# Fitting a helical minibinder to YceD

The starting design is a 66-residue minibinder that lays two helices against its target, the large ribosomal RNA subunit accumulation protein YceD from Oceanospirillales.

Target sequence: MLTETLPKRIDPRKLARKGVKMSGTIKLGELQRLQDYLAESEGAITASLDFYRDDQGFFVIDAKMSAPVVMICQRCLEAVNLNVEGECQLAVVWSEEDAKALPKHYEPVVVGEEELETASLLEEELILALPLVPYHREDECKSRKGYSTGEFADEAEESGKPNPFSVLANLKSDN

Starting design: GRQRREYREALREALEEEMELLERKWKRLKRKLLRTRSSEERAEIEKEKAELRMMYRAMMAILEAL

The two are predicted to dock like this:
């Protein structure tokens, strides 16, 4: 599916009536709102969309996606590579008022008569899936930039523990 | 000993529960930001997100010290 692209605009109600499944990729660099959250724009979302009507008649998009992204580690403040995965069940509704009646497990997406932009949908779901505090694994974390005076930076980086938190852990007594 | 370990376990569980609540609030704030066009309201949401991230980081530090 690396050569296949998702349709740019879709009619989710029509696709749900037909029970359509599709998959493809979208380049991260095309997703402007997403750039506020990422350190680099290279990469792509790989996504699958399953359109169906549930047993109550709701129009559903079951969306699953993954993307390798680069964010800023909140321990060492250097770039970190993460594989972000997201999945959601979206219910297509006509208005925000209709959204209030949805079962709790659905997230509403308001779609009027105009077609839905596929990239915008996936961008929003990826933004929602990004971690609150991105960080390296313990053994991958480097010391803070510009603070490697002395030896703690190398030890923290190799152990995967962030520098400030490693110091706090050492100060905690065996109370 | 055993009482100290039990206290640490209870504190860990409480912190993890609170952090989960912050993660849900974080997601709600991101969702709100996606729907908000007013620059003044967006700035307020970003400020709230920054405060929440700071609280979350503090809880992470406490957890790692346990």
């Amino acid at each position: 599916m690396l050569t296949e692209t998702l349709p740019k605009r879709i009619d989710p109600r029509k696709l749900a009536r037909k029970g359509v499944k599709m998959s493809g990729t979208i380049k991260l660099g095309e997703l402007q709102r997403l750039q506020d959250y990422l350190a680099e724009s290279e990469g792509a979302i790989t996504a699958s969309l399953d359109f169906y009507r549930d047993d109550q008649g709701f129009f559903v998009i079951d969306a699953k996606m993954s993307a390798p992204v680069v964010m800023i580690c909140q321990r060492c403040l250097e770039a970190v590579n993460l594989n972000v995965e997201g999945e959601c069940q979206l219910a297509v509704v006509w208005s925000e008022e209709d959204a209030k009646a949805l079962p709790k497990h659905y997230e509403p997406v308001v779609v009027g008569e105009e077609e839905l932009e596929t990239a915008s949908l996936l961008e929003e779901e990826l933004i929602l899936a990004l971690p609150l505090v991105p960080y390296h694994r313990e053994d991958e974390c480097k010391s803070r930039k510009g603070y490697s005076t002395g030896e703690f930076a190398d030890e923290a980086e190799e152990s995967g523990k962030p520098n400030p938190f490693s110091v706090l852990a050492n100060l905690k007594s065996d109370n | 000993g055993r009482q100290r370990r039990e206290y640490r376990e209870a504190l860990r569980e409480a912190l993890e529960e609170e952090m989960e609540l912050l993660e849900r609030k974080w997601k709600r704030l991101k969702r709100k930001l996606l729907r908000t066009r007013s620059s003044e309201e967006r700035a307020e949401i970003e400020k709230e997100k920054a405060e929440l991230r700071m609280m979350y980081r503090a809880m992470m530090a406490i957890l790692e010290a346990l």

All structures and binding outcomes here are computed, and none has been measured.

The binder's first helix gathers Lys27, Lys30, Arg31 and Leu34 around target Leu128. Lys30 also hydrogen-bonds to the target backbone, and Arg31 pairs with target Glu107. Binder Trp26 joins Leu52, Arg53 and Tyr56 of the second helix around target Leu132. Farther along, binder Arg57 and Met60 cover target Val133, and Glu64 pairs with target Arg75.

Each step makes one or more swaps in the template, the best binder so far.

## Step 1: R31S/A61L

Binder Arg31 forms a salt bridge with target Glu107 and rests on Leu128, while Ala61, in the second helix, has no steady partner. Binding with R31S/A61L is predicted to worsen. Ser31 only grazes Leu128, and Leu61 finds no lasting contact. The pose shifts, letting binder Lys49 hydrogen-bond to target Tyr37. The lost salt bridge is a likely cost, though the two swaps are not separated.

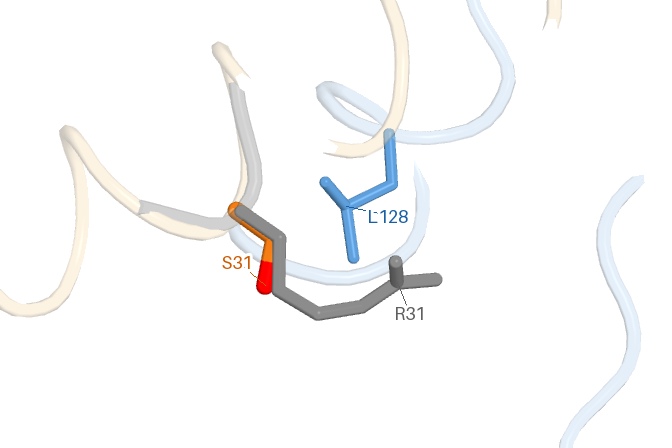
R31S beside target Leu128, with the old binder laid onto the new pose; old side chains are gray, new ones orange and target residues blue. The close-ups each come from a single predicted structure, whose polar contacts are dashed; the discussion ignores those that don't recur across predictions.

## Step 2: R35L

Arg35, in the binder's first helix, makes no steady target contact. The R35L variant is predicted to bind less tightly than the template. Leucine makes none either, and the shifted pose gains the bond from binder Lys49 to target Tyr37. These contacts do not explain the loss, although a positive charge near target Glu124 may be useful.

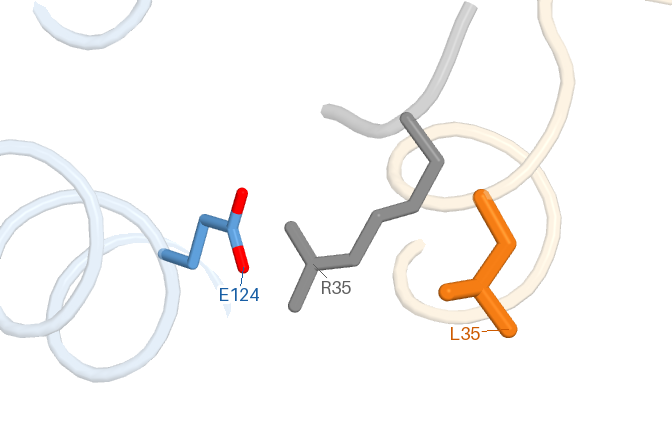
R35L with target Glu124.

## Step 3: R31M/L34F

Both binder residues lie on target Leu128, with Arg31 also reaching Glu107 and Leu34 touching Glu124. The pair of swaps is computed to be affinity-reducing. Met31 keeps Leu128 but cannot form the salt bridge, while Phe34 adds target Ile127. As the binder shifts, its Lys49 bonds to target Tyr37 and its Leu52 leaves target Leu132. Both variants lacking Arg31 fare worse, which suggests that its charge matters, though each carries a second swap.

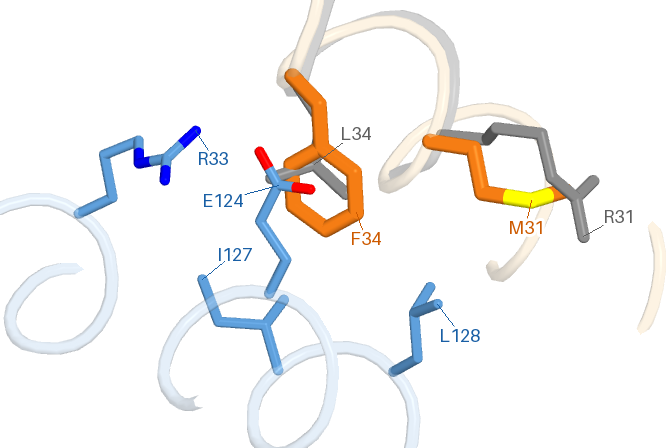
L34F and R31M among target Arg33, Glu124, Ile127 and Leu128, with the old binder laid onto the new pose.

## Step 4: L34Q

Binder Leu34, seated against target Glu124 and Leu128, now changes alone. Predicted binding weakens with L34Q. Gln34 stays on Leu128 and hydrogen-bonds to the Glu124 backbone. The pose moves, adding a bond from binder Arg57 to target Gln74 and contacts with target Phe152 and Leu168, but parting binder Leu52 from target Leu132. The new interactions apparently do not repay the loss of leucine's nonpolar fit.

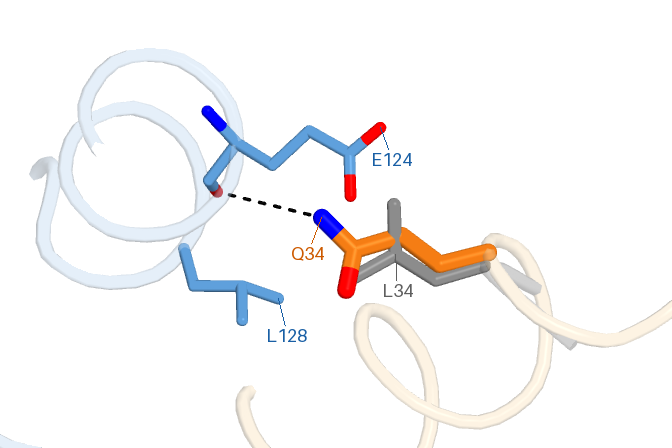
L34Q with target Glu124 and Leu128, the old binder overlaid on the new pose.

## Step 5: R4M/A61F

Neither Arg4, near the binder's amino terminus, nor Ala61 has a steady target contact. This variant is expected to bind about as tightly as the template. Met4 stays free, while Phe61 meets target Phe152, and a shift brings binder Lys49 to target Tyr37 and binder Arg57 against target Gln74. The added aromatic contact seems to offer little net benefit, and the swaps are not kept.

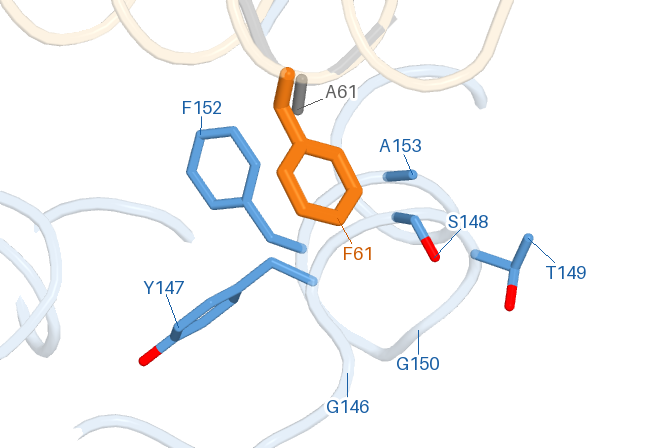
A61F near target Tyr147, Phe152 and neighboring residues, the old binder overlaid on the new pose.

## Step 6: E23Q

Glu23, in the binder's first helix, only brushes target Leu132. In the prediction, E23Q is affinity-reducing. Gln23 settles against Leu132, but the pose shifts and binder Leu52 loses that same partner. This trade of contacts, or the removal of the negative charge, may account for the decline.

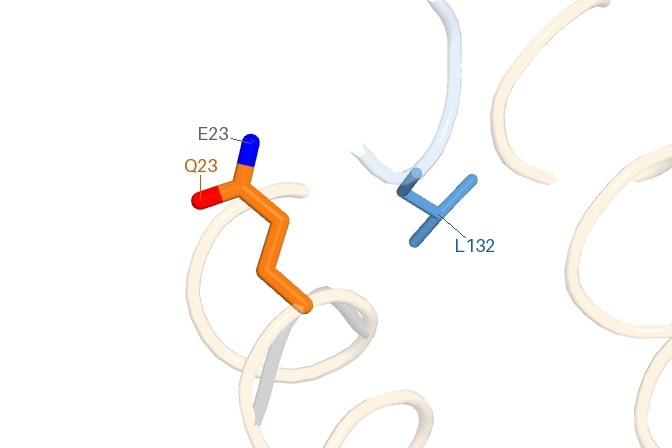
E23Q beside target Leu132, with the old binder laid onto the new pose.

## Step 7: R8K

Binder Arg8 lies early in the first helix, away from the target. Binding with R8K is predicted to hold. Lys8 is equally unengaged, although the shifted pose adds a hydrogen bond from binder Arg57 to target Gln74. Keeping the charge at a remote site plausibly changes little, and the starting design remains the template.

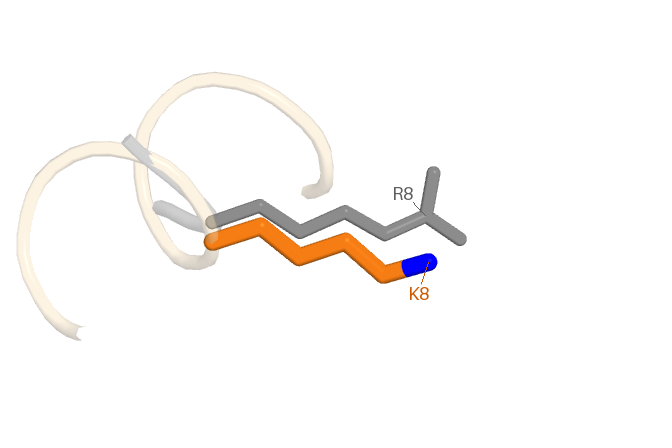
R8K, with the old binder laid onto the new pose and no target residue near enough to draw.

## Step 8: W26M/K30F

Binder Trp26 rests on target Leu132. Lys30 lies against target Ile127 and Leu128 and hydrogen-bonds to their backbone and that of Leu130. The variant is predicted to bind far less tightly than the template. No reliable pose emerges, so new contacts cannot be assigned. Lysine's ammonium group suits the carbonyls exposed at a helix end, and phenylalanine cannot donate such bonds. That is a likely cause, but W26M may contribute.

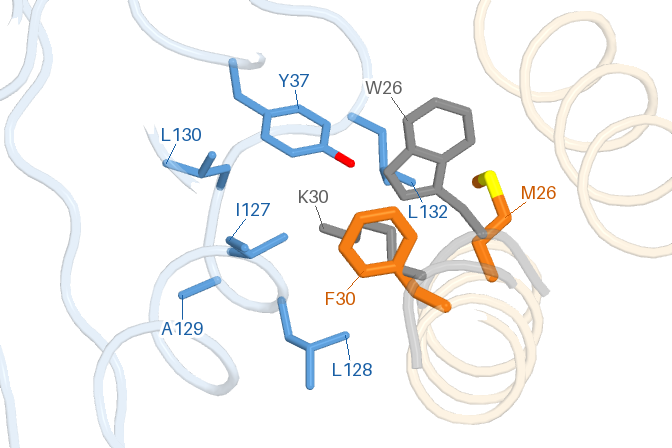
K30F and W26M with target Tyr37, Ile127, Leu128, Ala129, Leu130 and Leu132.

## Step 9: K49Q/E64D

On the binder's second helix, Lys49 grazes target Tyr37 and Glu64 forms a salt bridge with target Arg75. The combination is modelled as affinity-reducing. Asp64 preserves the bridge, Gln49 has no steady partner, and binder Leu52 slips off target Leu132 as the pose moves. That lost packing may matter, but it cannot be traced to either swap alone.

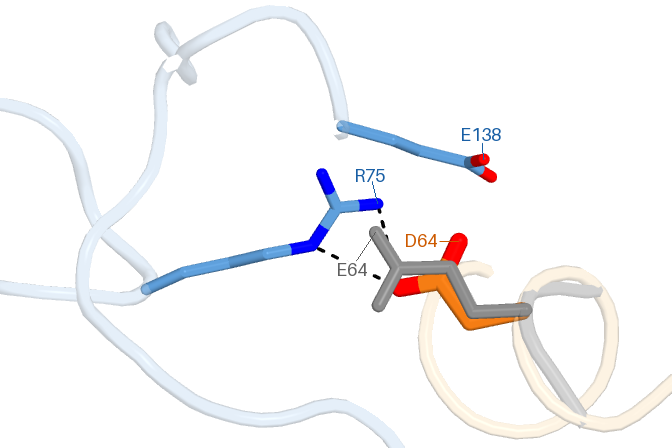
E64D with target Arg75 and Glu138, the old binder overlaid on the new pose.

## Step 10: K49R/R57Y

Binder Lys49 lightly touches target Tyr37, while Arg57 lies on target Val133 and hydrogen-bonds to the Gln74 backbone. Computed binding worsens with K49R/R57Y. The binder takes a different pose, with Tyr57 against target Val133, Phe165 and Leu168, and Arg49 just reaching target Asn175. The bulky ring may favor a poorer overall arrangement, though either swap could drive the move.

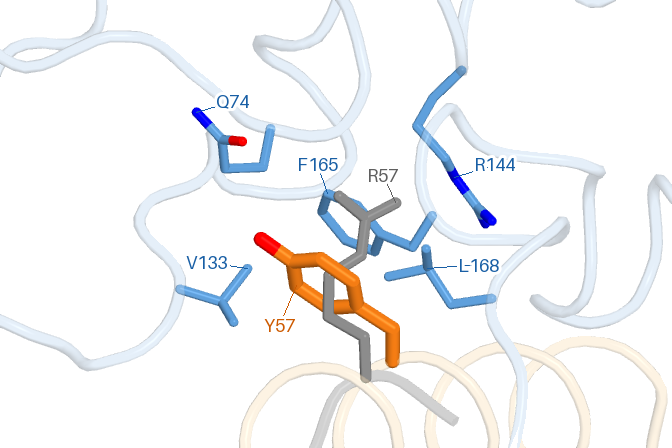
R57Y among target Gln74, Val133, Arg144, Phe165 and Leu168.

## Step 11: R57M

Binder Arg57, which contacts target Val133 and the Gln74 backbone, now changes alone. The R57M variant is predicted to bind more tightly than the template. Met57 gives up the hydrogen bond and keeps Val133. A flexible, uncharged chain probably suits this spot, covering the valine without bringing a positive charge near target Arg144. This variant becomes the template.

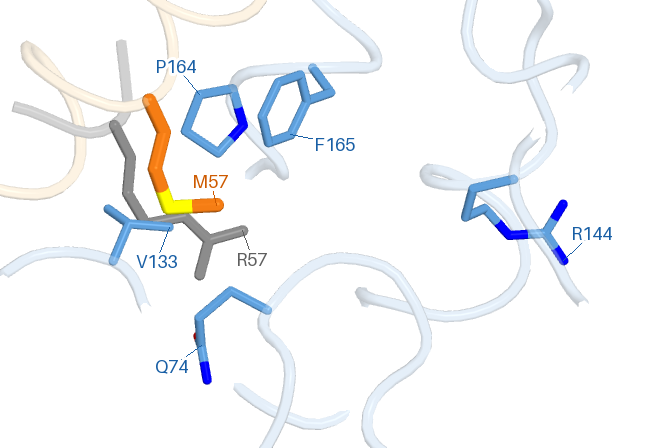
R57M among target Gln74, Val133, Arg144, Pro164 and Phe165.

## Step 12: K30Y/E64K

Binder Lys30 bonds to the backbone of target Ile127, Leu128 and Leu130, and Glu64 pairs with target Arg75. Together the swaps are predicted to be strongly affinity-reducing. Tyr30 still touches Ile127 and Leu128 but makes none of those bonds, and Lys64, now like-charged with Arg75, has no steady partner.

The shifted binder gains contacts, including a salt bridge from its Arg31 to target Glu125, but its Leu34 and Met60 leave target Leu128 and Val133, respectively. Losing both polar anchors probably explains the large drop, with their shares unresolved.

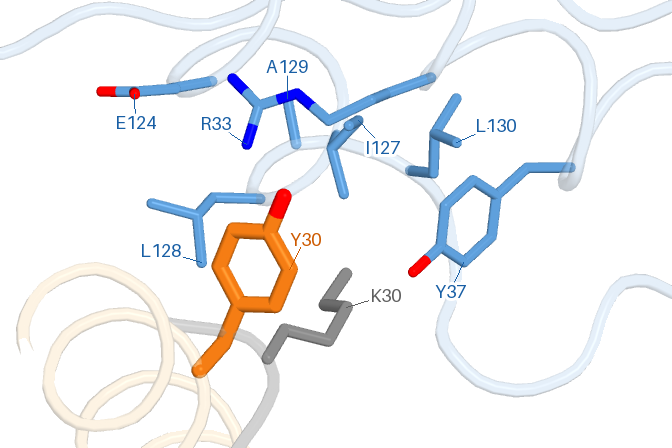
K30Y with target Arg33, Tyr37, Glu124 and Ile127 through Leu130.

## Step 13: K27R

Lys27, in the binder's first helix, lies against target Leu128. Modelled binding holds with K27R. Arg27 makes the same contact despite a shift in pose, presumably because both residues offer a long aliphatic stem to the leucine. The template keeps its lysine.

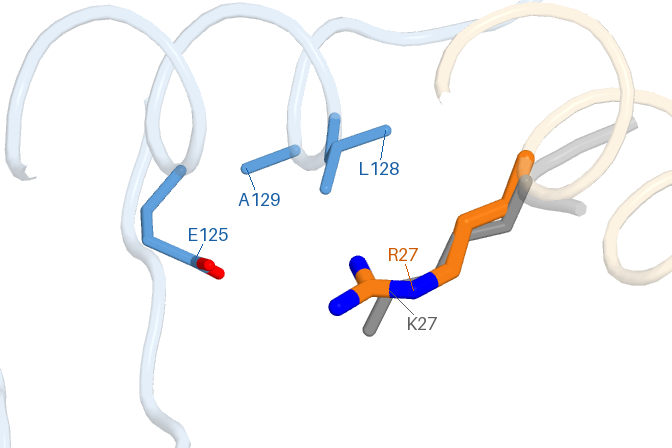
K27R beside target Glu125, Leu128 and Ala129.

## Step 14: W26N/A58G

Binder Trp26 contacts target Leu132, while Ala58, in the second helix, has no steady partner. The variant is expected to bind more tightly than the template. Asn26 still touches Leu132, and Gly58 remains free. In the shifted pose, binder Glu23 rests against Leu132 and hydrogen-bonds to its backbone, while binder Met57 gains target Gln74.

A smaller residue at position 26 may let Glu23 approach, although the effect of A58G is not separated. Both swaps join R57M in the template.

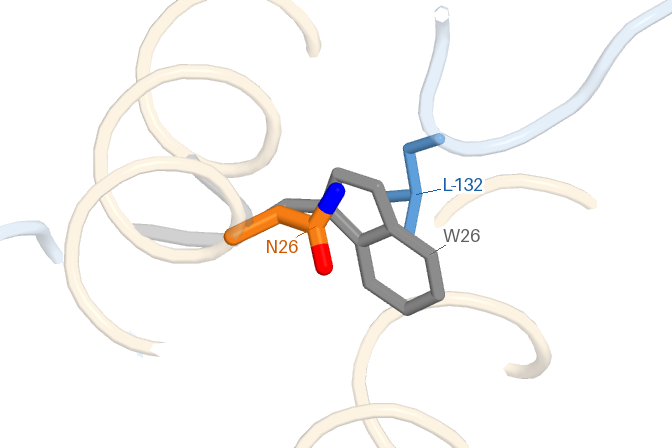
W26N beside target Leu132, with the old binder laid onto the new pose.

## Step 15: R28N/E64D

Binder Arg28 has no steady target contact, whereas Glu64 pairs with target Arg75 and now also touches Arg144. The swaps are computed to be affinity-neutral and are not kept. Asn28 stays free, and Asp64 retains the salt bridge while losing Arg144. Charge thus seems more important here than length, which hints that K49Q was the costlier swap in step 9, although the template has since changed.

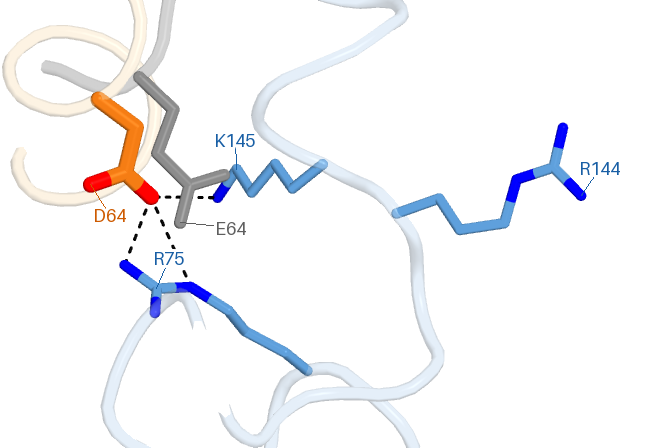
E64D with target Arg75, Arg144 and Lys145.

## Step 16: L11I/L52I

Binder Leu11 has no lasting target contact, while Leu52 lies against target Leu132. Binding with L11I/L52I is predicted to worsen. Ile11 stays off the target and Ile52 still meets Leu132, but the pose shifts and binder Glu23 loses its backbone hydrogen bond. Isoleucine branches closer to the main chain, which might disturb the fit around Leu132, though an effect from position 11 cannot be excluded.

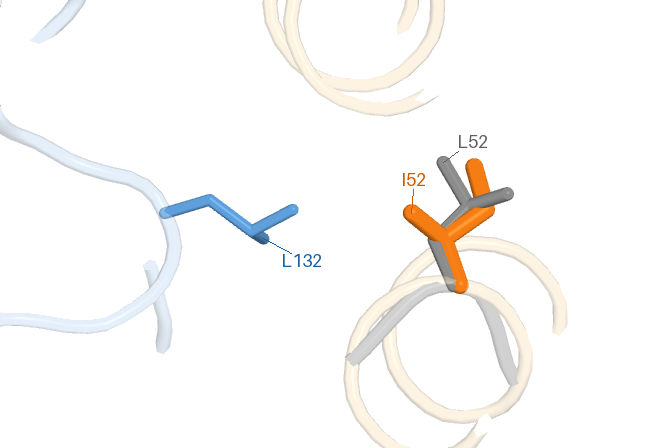
L52I beside target Leu132, the old binder overlaid on the new pose.

## Step 17: L11F/K25M

Neither Leu11 nor Lys25, both in the binder's first helix, steadily touches the target. The variant is predicted to bind about as tightly as the template. The pose shifts, but Phe11 and Met25 find no stable partners, so their added nonpolar surface probably goes unused. Neither is carried forward.

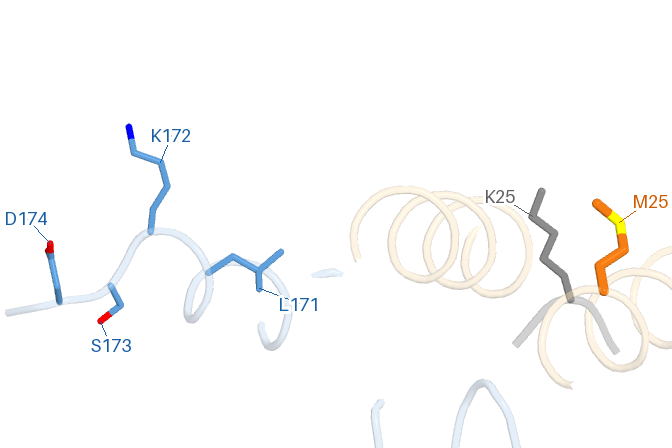
K25M with target Leu171, Lys172, Ser173 and Asp174.

## Step 18: E18D

Binder Glu18, also in the first helix, lacks a steady target partner. E18D is modelled as affinity-neutral. Asp18 makes no lasting contact in the shifted pose, and shortening an unengaged acid presumably costs little. The template is unchanged.

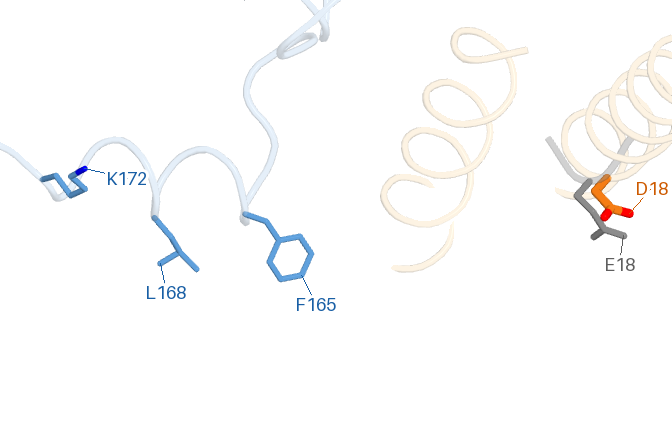
E18D with target Phe165, Leu168 and Lys172.

## The resulting design

The best design is the one from step 14, carrying W26N/R57M/A58G. It is predicted to bind far better than the starting design, and its interface is modelled with confidence.

Final design: GRQRREYREALREALEEEMELLERKNKRLKRKLLRTRSSEERAEIEKEKAELRMMYMGMMAILEAL

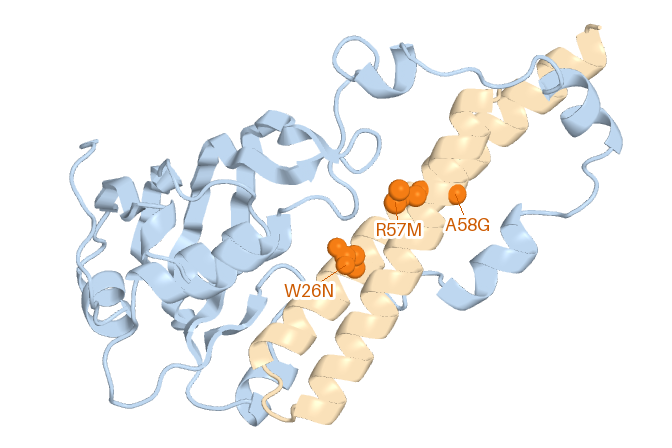
The whole final complex, with the target pale blue, the binder pale orange and side chains that differ from the start as orange spheres.

## What YceD wants from a binder

The predictions favor a binder that covers target Leu128, Leu132 and Val133 and borders them with polar anchors. Around Leu128, they favor lysine at binder position 30 to bond with the target backbone, leucine at 34, and a long side chain, lysine or arginine, at 27. Binder Arg31 and Arg35 complement nearby acids, pairing in the final model with target Glu107 and Glu124, respectively.

Around target Leu132, the favored arrangement has binder Glu23 reaching the backbone, with Asn26, Leu52, Arg53 and Tyr56 enclosing the residue. A large ring at position 26 appears unnecessary. Over target Val133, methionine is preferred to arginine at binder position 57, the only gain isolated to one swap, and Met60 extends the cover to target Tyr135. Binder position 64 calls for an acid of either length opposite target Arg75.

The predictions argue most strongly against aromatic residues at binder position 30, present in both of the largest losses, though always with another swap. They also disfavor removing the charges at 23 and 35, and probably 31, or making 34 polar. Extra contacts at the margins bring no predicted gain in these variants, particularly when the fit around target Leu128 or Leu132 loosens in exchange.